# A nanobody against a Parcubacteria Rieske domain-containing protein

The target, a Rieske domain-containing protein from the Parcubacteria group: MEFELWYEDFSIAELMKVACKIDDEDLVDRGWKSFDCFGGKTCLILKDEEGLRGFVNVCPHMGGSTEPTAKDDGTKVLKCTFHAAEFDIITGQRLSGLAPEGSGLRALTVEEKGGVIYYS

The starting binder, a nanobody of 122 residues: EVQLVESGGGLVQPGGSLTLSCAASGSTISNKYLAWYRQAPGKKRELVAGITSRGHTHYMDSVKGRFTISRDNAKNSVYLQMNSLRAEDTAVYYCAALNVSSSSTGLRIDYWGQGTLVTVSS

Backbone model:
């Protein structure tokens, strides 16, 4: 029994919720996973060559959801499914569209431990 | 552990150009997401451009085609080439750095520079 493992498991269980496993099919296949979070919201986890990150998937303009989308020039953004708002796929911050300037998706705190991704 | 110092700001006419530089010290930037933010008086700080550790670039729509972010890992520096400047580009520009790894703490910027003022006026 490793002392470090006990502390990590206890701390995560008290402070963070489970998003998905690191080997989740959607996460492995396309680099992102949508999941229910906070008892009624939708969240995103992204894992790609840029790292692990997550957002509450609520567009600040009208409350729609976003989806990772490749643009014609090959860049990827988070694109609102209802409106033409686009957000930076790394930071979740507004790039274009009807969302207020300086706005963005609420970023999650995320952490991978033991093959499980946790969020808060 | 990383200090960021911007330079290159100043007064420029509309349609003019400036190059902003950001020198990092204390630690290498080669593994970091680097960005330029700006803040005009009375407005929120906003992302202008970002560049990943692998060189992929992202721009706010209003500057795309006019601004170019670049990094020089050997010089531990990040740059913003600003062309076709407009009055609405007037702001304090901040260099920023972020670690993205197997965890993130809300993807808050880990390190900020002190800022360099860009004024675009006729």
């Amino acid at each position: 029994m490793e002392f470090e493992l006990w502390y990590e498991d206890f701390s995560i269980a008290e402070l963070m919720k489970v998003a998905c496993k690191i080997d989740d099919e959607d996460l492995v296949d396309r680099g992102w996973k949508s999941f229910d979070c906070f008892g009624g919201k939708t969240c995103l986890i992204l894992k790609d060559e840029e790292g692990l990150r997550g957002f509450v998937n609520v567009c600040p303009h009208m409350g729609g959801s976003t989806e990772p989308t490749a643009k014609d020039d090959g860049t990827k953004v988070l694109k609102c499914t209802f409106h033409a708002a686009e957000f930076d796929i790394i930071t979740g911050q507004r790039l274009s569209g009807l969302a207020p300037e300086g706005s963005g998706l609420r970023a999650l705190t995320v952490e991978e431990k033991g093959g499980v991704i946790y969020y808060s | 552990e990383v200090q960021l110092v911007e330079s290159g700001g100043g007064l420029v006419q509309p349609g003019g150009s400036l190059t902003l530089s950001c020198a990092a010290s204390g630690s290498t930037i080669s593994n970091k997401y680097l960005a330029w933010y700006r803040q005009a008086p009375g407005k929120k700080r906003e992302l202008v451009a970002g560049i990943t550790s692998r060189g992929h670039t992202h721009y706010m729509d209003s500057v795309k085609g006019r601004f170019t972010i670049s990094r020089d890992n050997a010089k531990n520096s990040v740059y913003l080439q600003m062309n076709s400047l407009r009055a609405e580009d007037t702001a304090v520009y901040y260099c920023a750095a972020l670690n993205v790894s197997s965890s993130s703490t809300g993807l808050r910027i880990d390190y900020w520079g002190q800022g360099t003022l860009v004024t675009v006026s006729s």

The site comprised strands and loops of the target, mainly Lys47 to Phe55, Lys71 to Val77, Asp88 to Ser96 and Ala107 to Glu112. Numbering is sequential along each chain and follows no antibody scheme.

Every structure and outcome here was computed, with nothing measured in a laboratory. A script chose each edit and applied it to the best design so far, the incumbent.

## The start of CDR3

The first variant put leucine in place of the binder's Val100, whose contacts were unknown because the starting design could not be placed reliably on the target. Here the edit raised predicted binding, and the variant became the incumbent. Leu100 lay against the target's Glu50, Arg53 and Ile90. Its extra reach probably let it cover the isoleucine and the nonpolar stems of the charged side chains.

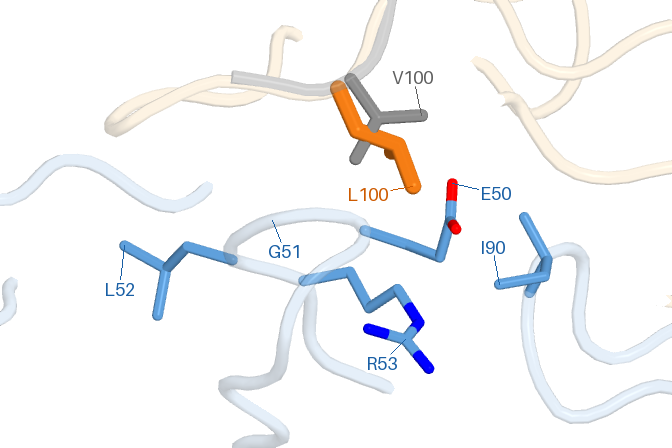
Leucine (orange) in place of the binder's Val100 (gray), with target residues in blue, including Glu50, Arg53 and Ile90. Here and below, any dashes link polar atoms that lie close in one sampled model; some don't hold up in repeat predictions, and the text doesn't count them.

Next came arginine in place of Ser101, whose backbone was hydrogen-bonded to that of the target's Leu52. With arginine there, the target was predicted to be engaged about as well as by the incumbent, so serine stayed. The backbone bond persisted, suggesting that this position worked mainly through its main chain.

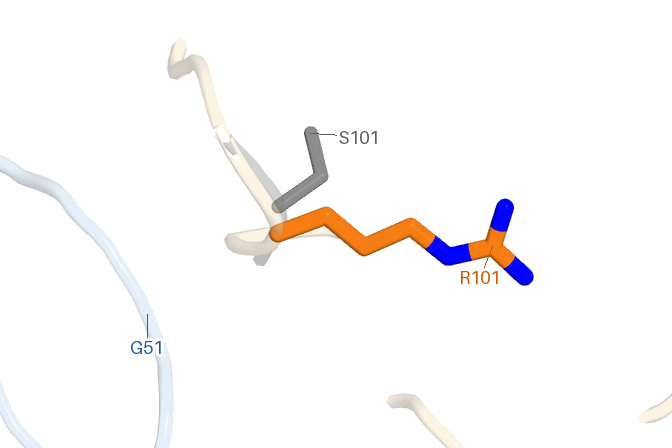
Arginine in place of the binder's Ser101, with the target's Gly51.

## CDR2 and CDR1 at the acidic loops

In CDR2, serine was tried in place of Thr57, which only grazed the target's Thr75. Per the model, this probably left recognition of the target intact, and the incumbent stood. Serine made the same glancing contact, so the threonine methyl seemed to add little. Elsewhere, at no evident cost, the binder's Thr105 lost a backbone hydrogen bond to target Thr109, and its Arg108 came off target Gly104.

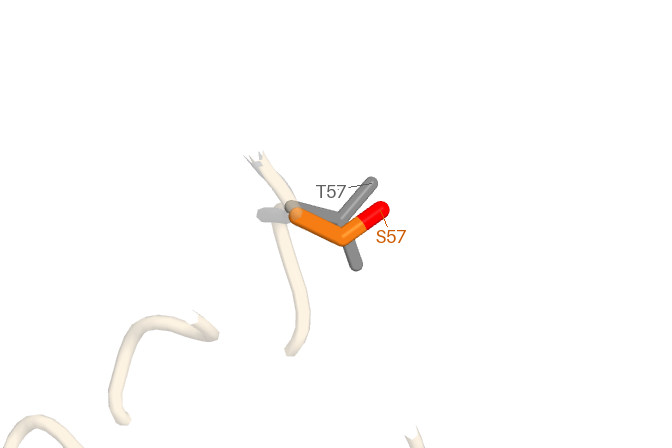
Serine in place of the binder's Thr57, with no target residue near enough to be drawn.

Arginine then went in place of the binder's Thr52, which rested against the target's Glu50 and Ile90. The edit severely compromised predicted affinity and was dropped. No reliable complex emerged. A positive charge might have suited Glu50, but arginine was probably too long for the space that threonine occupied.

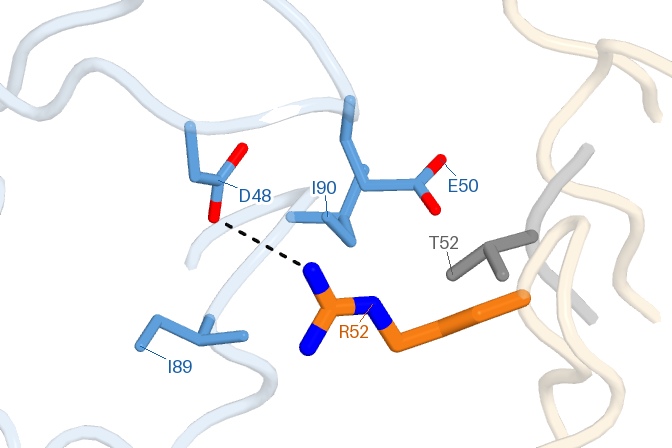
Arginine in place of the binder's Thr52, with the target's Asp48, Glu50, Ile89 and Ile90.

In CDR1, Tyr33 hydrogen-bonded to the target's Asp88 and lay over its Ile90 and Thr91. Tryptophan in place of Tyr33 produced far looser modelled binding than the incumbent, with no dependable pose. Tryptophan is aromatic too, but it is bulkier and lacks the hydroxyl, so it probably could not reproduce tyrosine's combination of packing and hydrogen bonding.

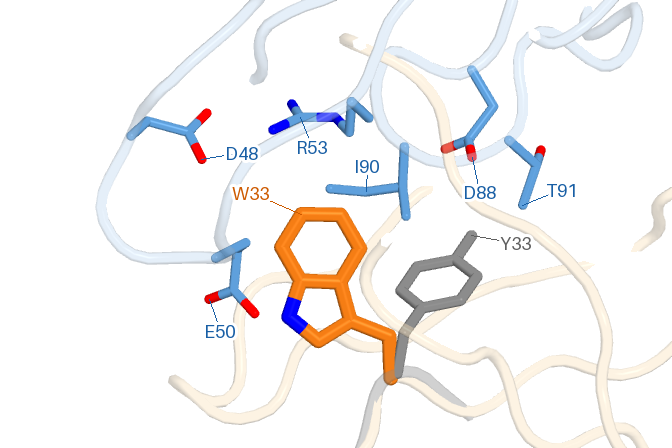
Tryptophan in place of the binder's Tyr33, laid onto the earlier pose, with target residues including Asp88, Ile90 and Thr91.

Another variant put methionine in place of Tyr33, again removing the ring that met target Asp88, Ile90 and Thr91. The model said this greatly weakened the interface, and tyrosine was kept. The binder's placement became uncertain. Methionine offers nonpolar surface, but presumably could replace neither the flat ring nor the hydrogen bond donor.

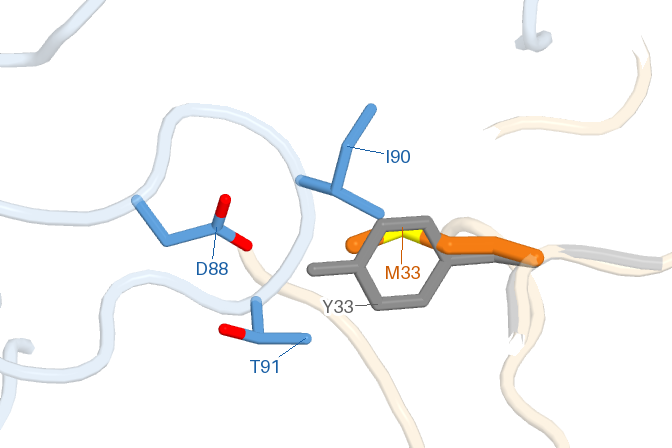
Methionine in place of the binder's Tyr33, laid onto the earlier pose, with the target's Asp88, Ile90 and Thr91.

Back in CDR2, aspartate went in place of Arg54, which leaned on the target's Glu49. Here the edit sharply lowered predicted binding and left no trustworthy pose. Reversing the charge beside the target's Glu49 and Glu50 probably turned attraction into repulsion, besides removing a long side chain.

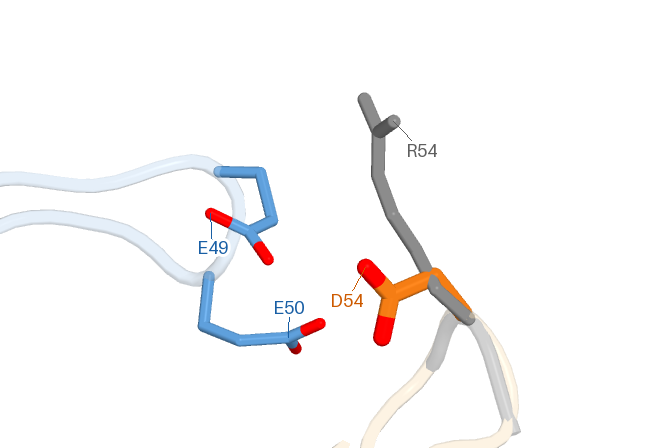
Aspartate in place of the binder's Arg54, laid onto the earlier pose, with the target's Glu49 and Glu50.

Phenylalanine in place of Arg54 offered a neutral ring where arginine had met target Glu49. With this edit, the target was predicted to be engaged far worse than by the incumbent, and arginine remained. Again the complex was poorly defined. Avoiding a negative charge was evidently not enough, which suggested that this acidic loop favored arginine's positive charge, its flexible reach, or both.

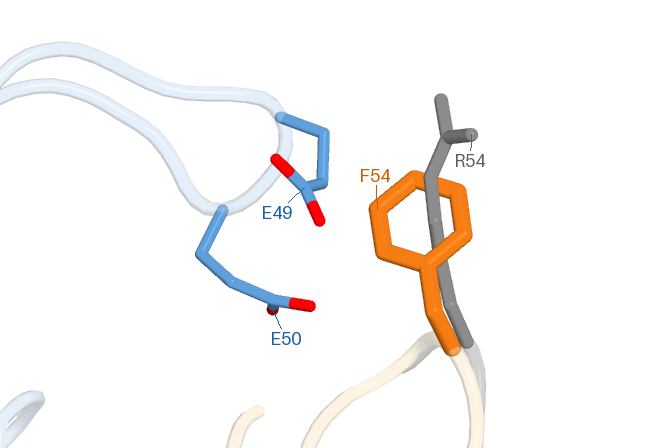
Phenylalanine in place of the binder's Arg54, with the target's Glu49 and Glu50.

Arginine was next put in place of the binder's His58, which touched the target's Thr75 and hydrogen-bonded to its Asp88. Per the model, this probably enhanced recognition by a wide margin, and the variant became the incumbent. Arg58 formed a salt bridge with target Asp88 and settled against both that residue and Leu95. A better reach to these partners was the likely benefit. The binder's Thr105 and Arg108 lost their respective contacts with target Thr109 and Gly104, which again looked dispensable.

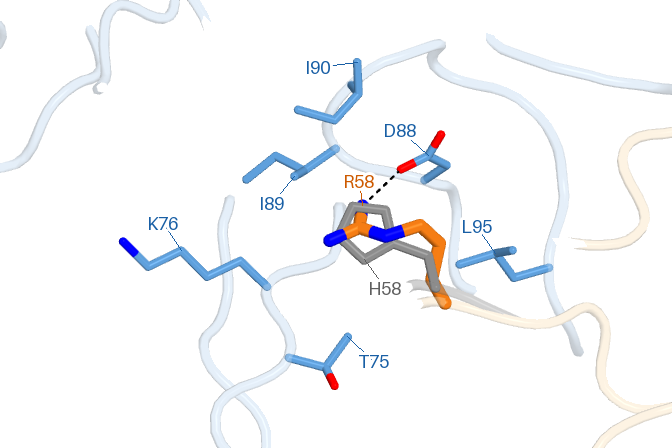
Arginine in place of the binder's His58, with target residues including Thr75, Asp88 and Leu95.

On this background, tyrosine went in place of the binder's Thr52, which now rested on target Glu50. The edit badly compromised expected affinity, and threonine was retained. There was no reliable pose to inspect, but the similar results with arginine and tyrosine, chemically quite different, pointed to a size limit.

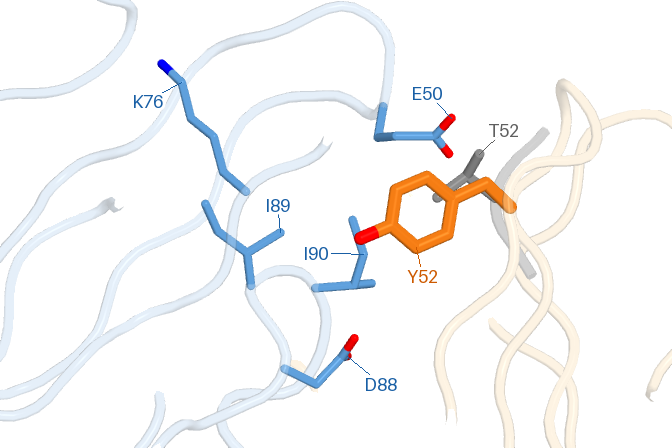
Tyrosine in place of the binder's Thr52, with target residues including Glu50, Asp88 and Ile90.

Methionine in place of Tyr33 was then tried in the binder carrying Arg58, where tyrosine still bonded to target Asp88 and covered Ile90 and Thr91. Compared with the incumbent, it produced much looser predicted binding and no settled pose. The salt bridge from Arg58 apparently could not make up for losing tyrosine.

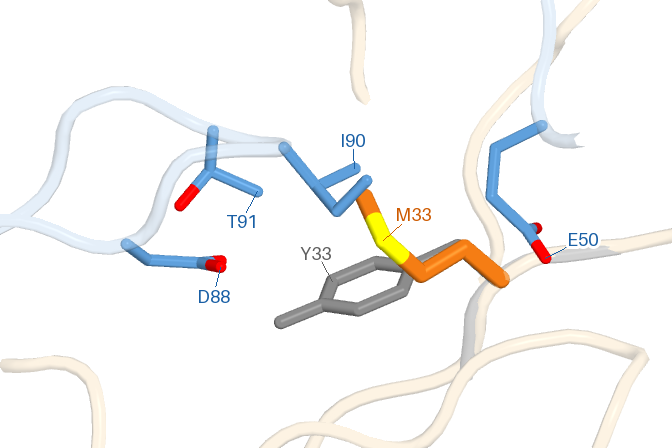
Methionine in place of the binder's Tyr33, laid onto the earlier pose, with the target's Glu50, Asp88, Ile90 and Thr91.

## Around the target's Asp88 to Leu95 loop

At the base of CDR3, methionine went in place of Leu98, which just brushed the target's Ile90 and Thr91. The model said this weakened the interface, so leucine stayed. Methionine brushed the same residues, and the contacts did not explain the loss. Leucine's branched shape may have supported the neighboring binder loops better.

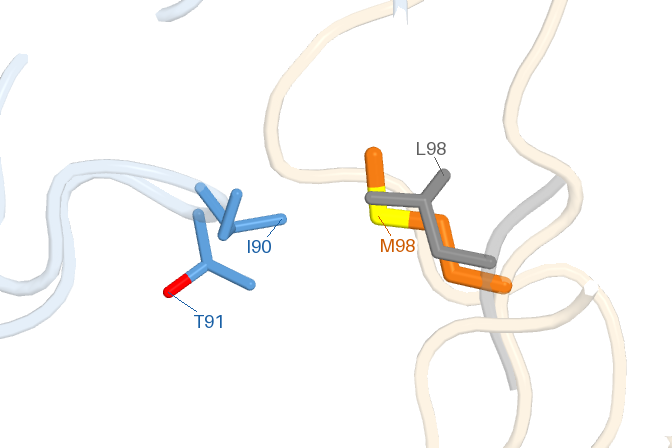
Methionine in place of the binder's Leu98, with the target's Ile90 and Thr91.

Asparagine was then put in place of the binder's Arg58, which paired with the target's Asp88 and lay against its Leu95. Here the edit raised predicted binding and was carried forward. Asn58 gave up the salt bridge but hydrogen-bonded to Asp88, kept touching Leu95 and added a hydrogen bond to the backbone of target Lys76. The binder's Thr52 also gained a hydrogen bond to target Glu50. Well-placed polar groups thus seemed to matter more than charge at position 58.

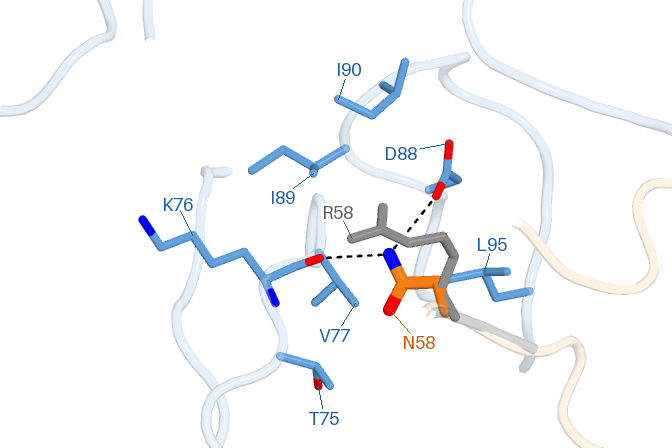
Asparagine in place of the binder's Arg58, with target residues including Lys76, Asp88 and Leu95.

Asparagine also went in place of the binder's Tyr33, still the partner of target Asp88, Ile90 and Thr91. With this edit, the target was modelled as far less well engaged than by the incumbent, and tyrosine stayed. No convincing pose remained. Asparagine can donate hydrogen bonds, but it was probably too short to reach Asp88 and too small to cover Ile90.

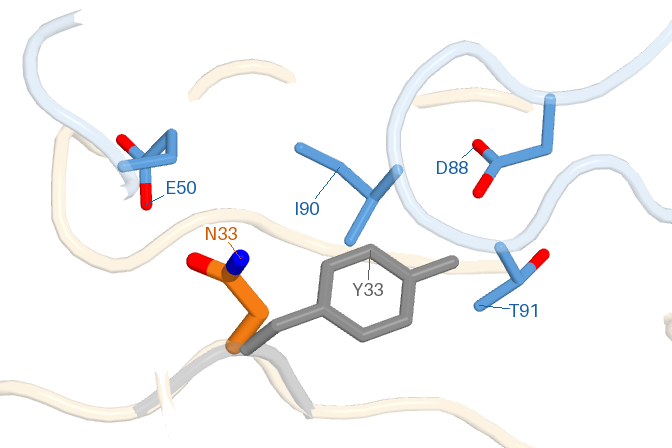
Asparagine in place of the binder's Tyr33, laid onto the earlier pose, with the target's Glu50, Asp88, Ile90 and Thr91.

## The flanks of CDR3

Serine was tried in place of the binder's Leu98, which still lightly touched target Ile90 and Thr91. Per the model, this probably impaired recognition severely, and it was not kept. Ser98 made no lasting contact with the target. The binder's Arg54 gained a hydrogen bond to the backbone of target Glu49, but its Ser53 and Ser104 lost backbone hydrogen bonds to target Glu50 and Val110, respectively. Changes so widely spread suggested that leucine helped hold the binding loops in position.

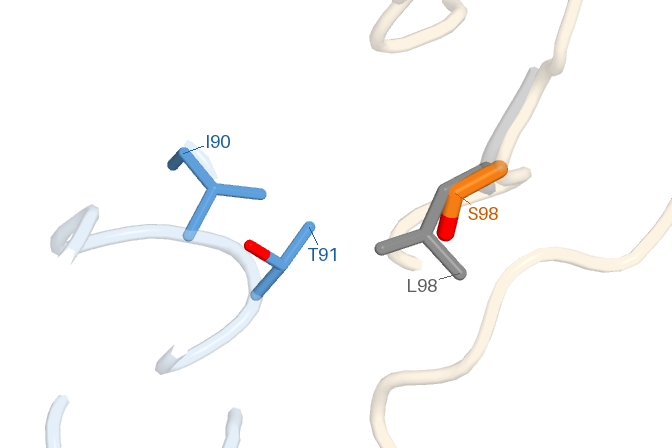
Serine in place of the binder's Leu98, with the target's Ile90 and Thr91.

Alanine went in place of the binder's Leu107, which had no consistent contact with the target. The edit boosted predicted affinity, and the variant became the incumbent. The new alanine sat against the target's Phe55, although the backbone bond between binder Ser104 and target Val110 was lost. The smaller side chain may have let CDR3 settle closer to the target's strands.

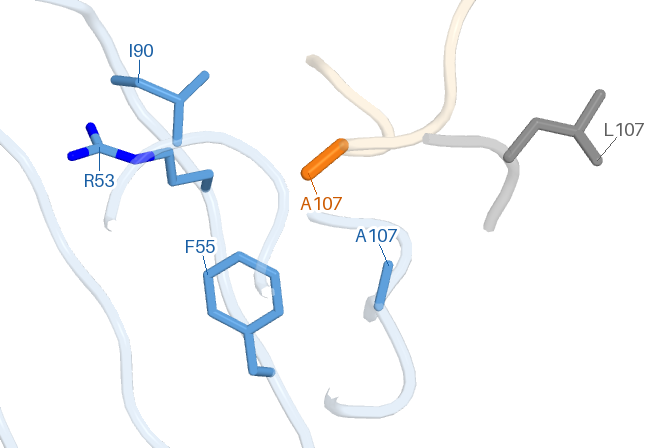
Alanine in place of the binder's Leu107, with the old binder laid onto the new pose and the target's Arg53, Phe55, Ile90 and Ala107 drawn.

## The whole interface

The best design overall: EVQLVESGGGLVQPGGSLTLSCAASGSTISNKYLAWYRQAPGKKRELVAGITSRGHTNYMDSVKGRFTISRDNAKNSVYLQMNSLRAEDTAVYYCAALNLSSSSTGARIDYWGQGTLVTVSS

It carried leucine in place of Val100, asparagine in place of His58 (by way of arginine) and alanine in place of Leu107. Its predicted binding was far better than that of the start, and its interface was modelled with confidence.

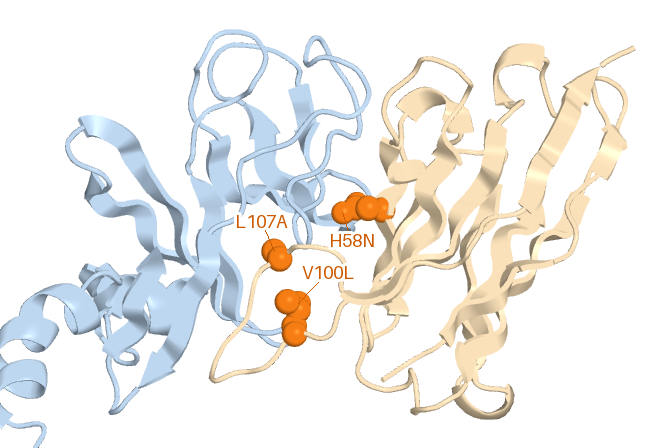
The final complex, with the target pale blue, the binder pale orange and the side chains that differ from the start as orange spheres.

The predictions favored a binder that covered the target's Ile90 while satisfying the acidic residues around it. That meant tyrosine at binder position 33, bridging target Asp88 and Ile90, a compact threonine at 52 beside target Glu50, and arginine at 54, which ended in a salt bridge with target Glu49. At 58, hydrogen-bonding asparagine ranked above arginine, and arginine well above histidine.

In CDR3 they favored leucine at 100 for packing, leucine at 98 probably for support, and a small alanine at 107 against target Phe55. The backbones of binder Ser101, Ser103 and Thr105 paired with those of target Leu52, Glu112 and Val110, respectively. The framework also took part, though no variant tested it: Tyr37 and Leu47 met target Gln93, while Lys43 and Lys64 formed salt bridges with target Glu101 and Asp73.

Serine at binder position 57 and arginine at 101 were tolerated without benefit. The predictions argued against replacing the binder's Tyr33 or Leu98, adding bulk at 52, or giving up the positive side chain at 54.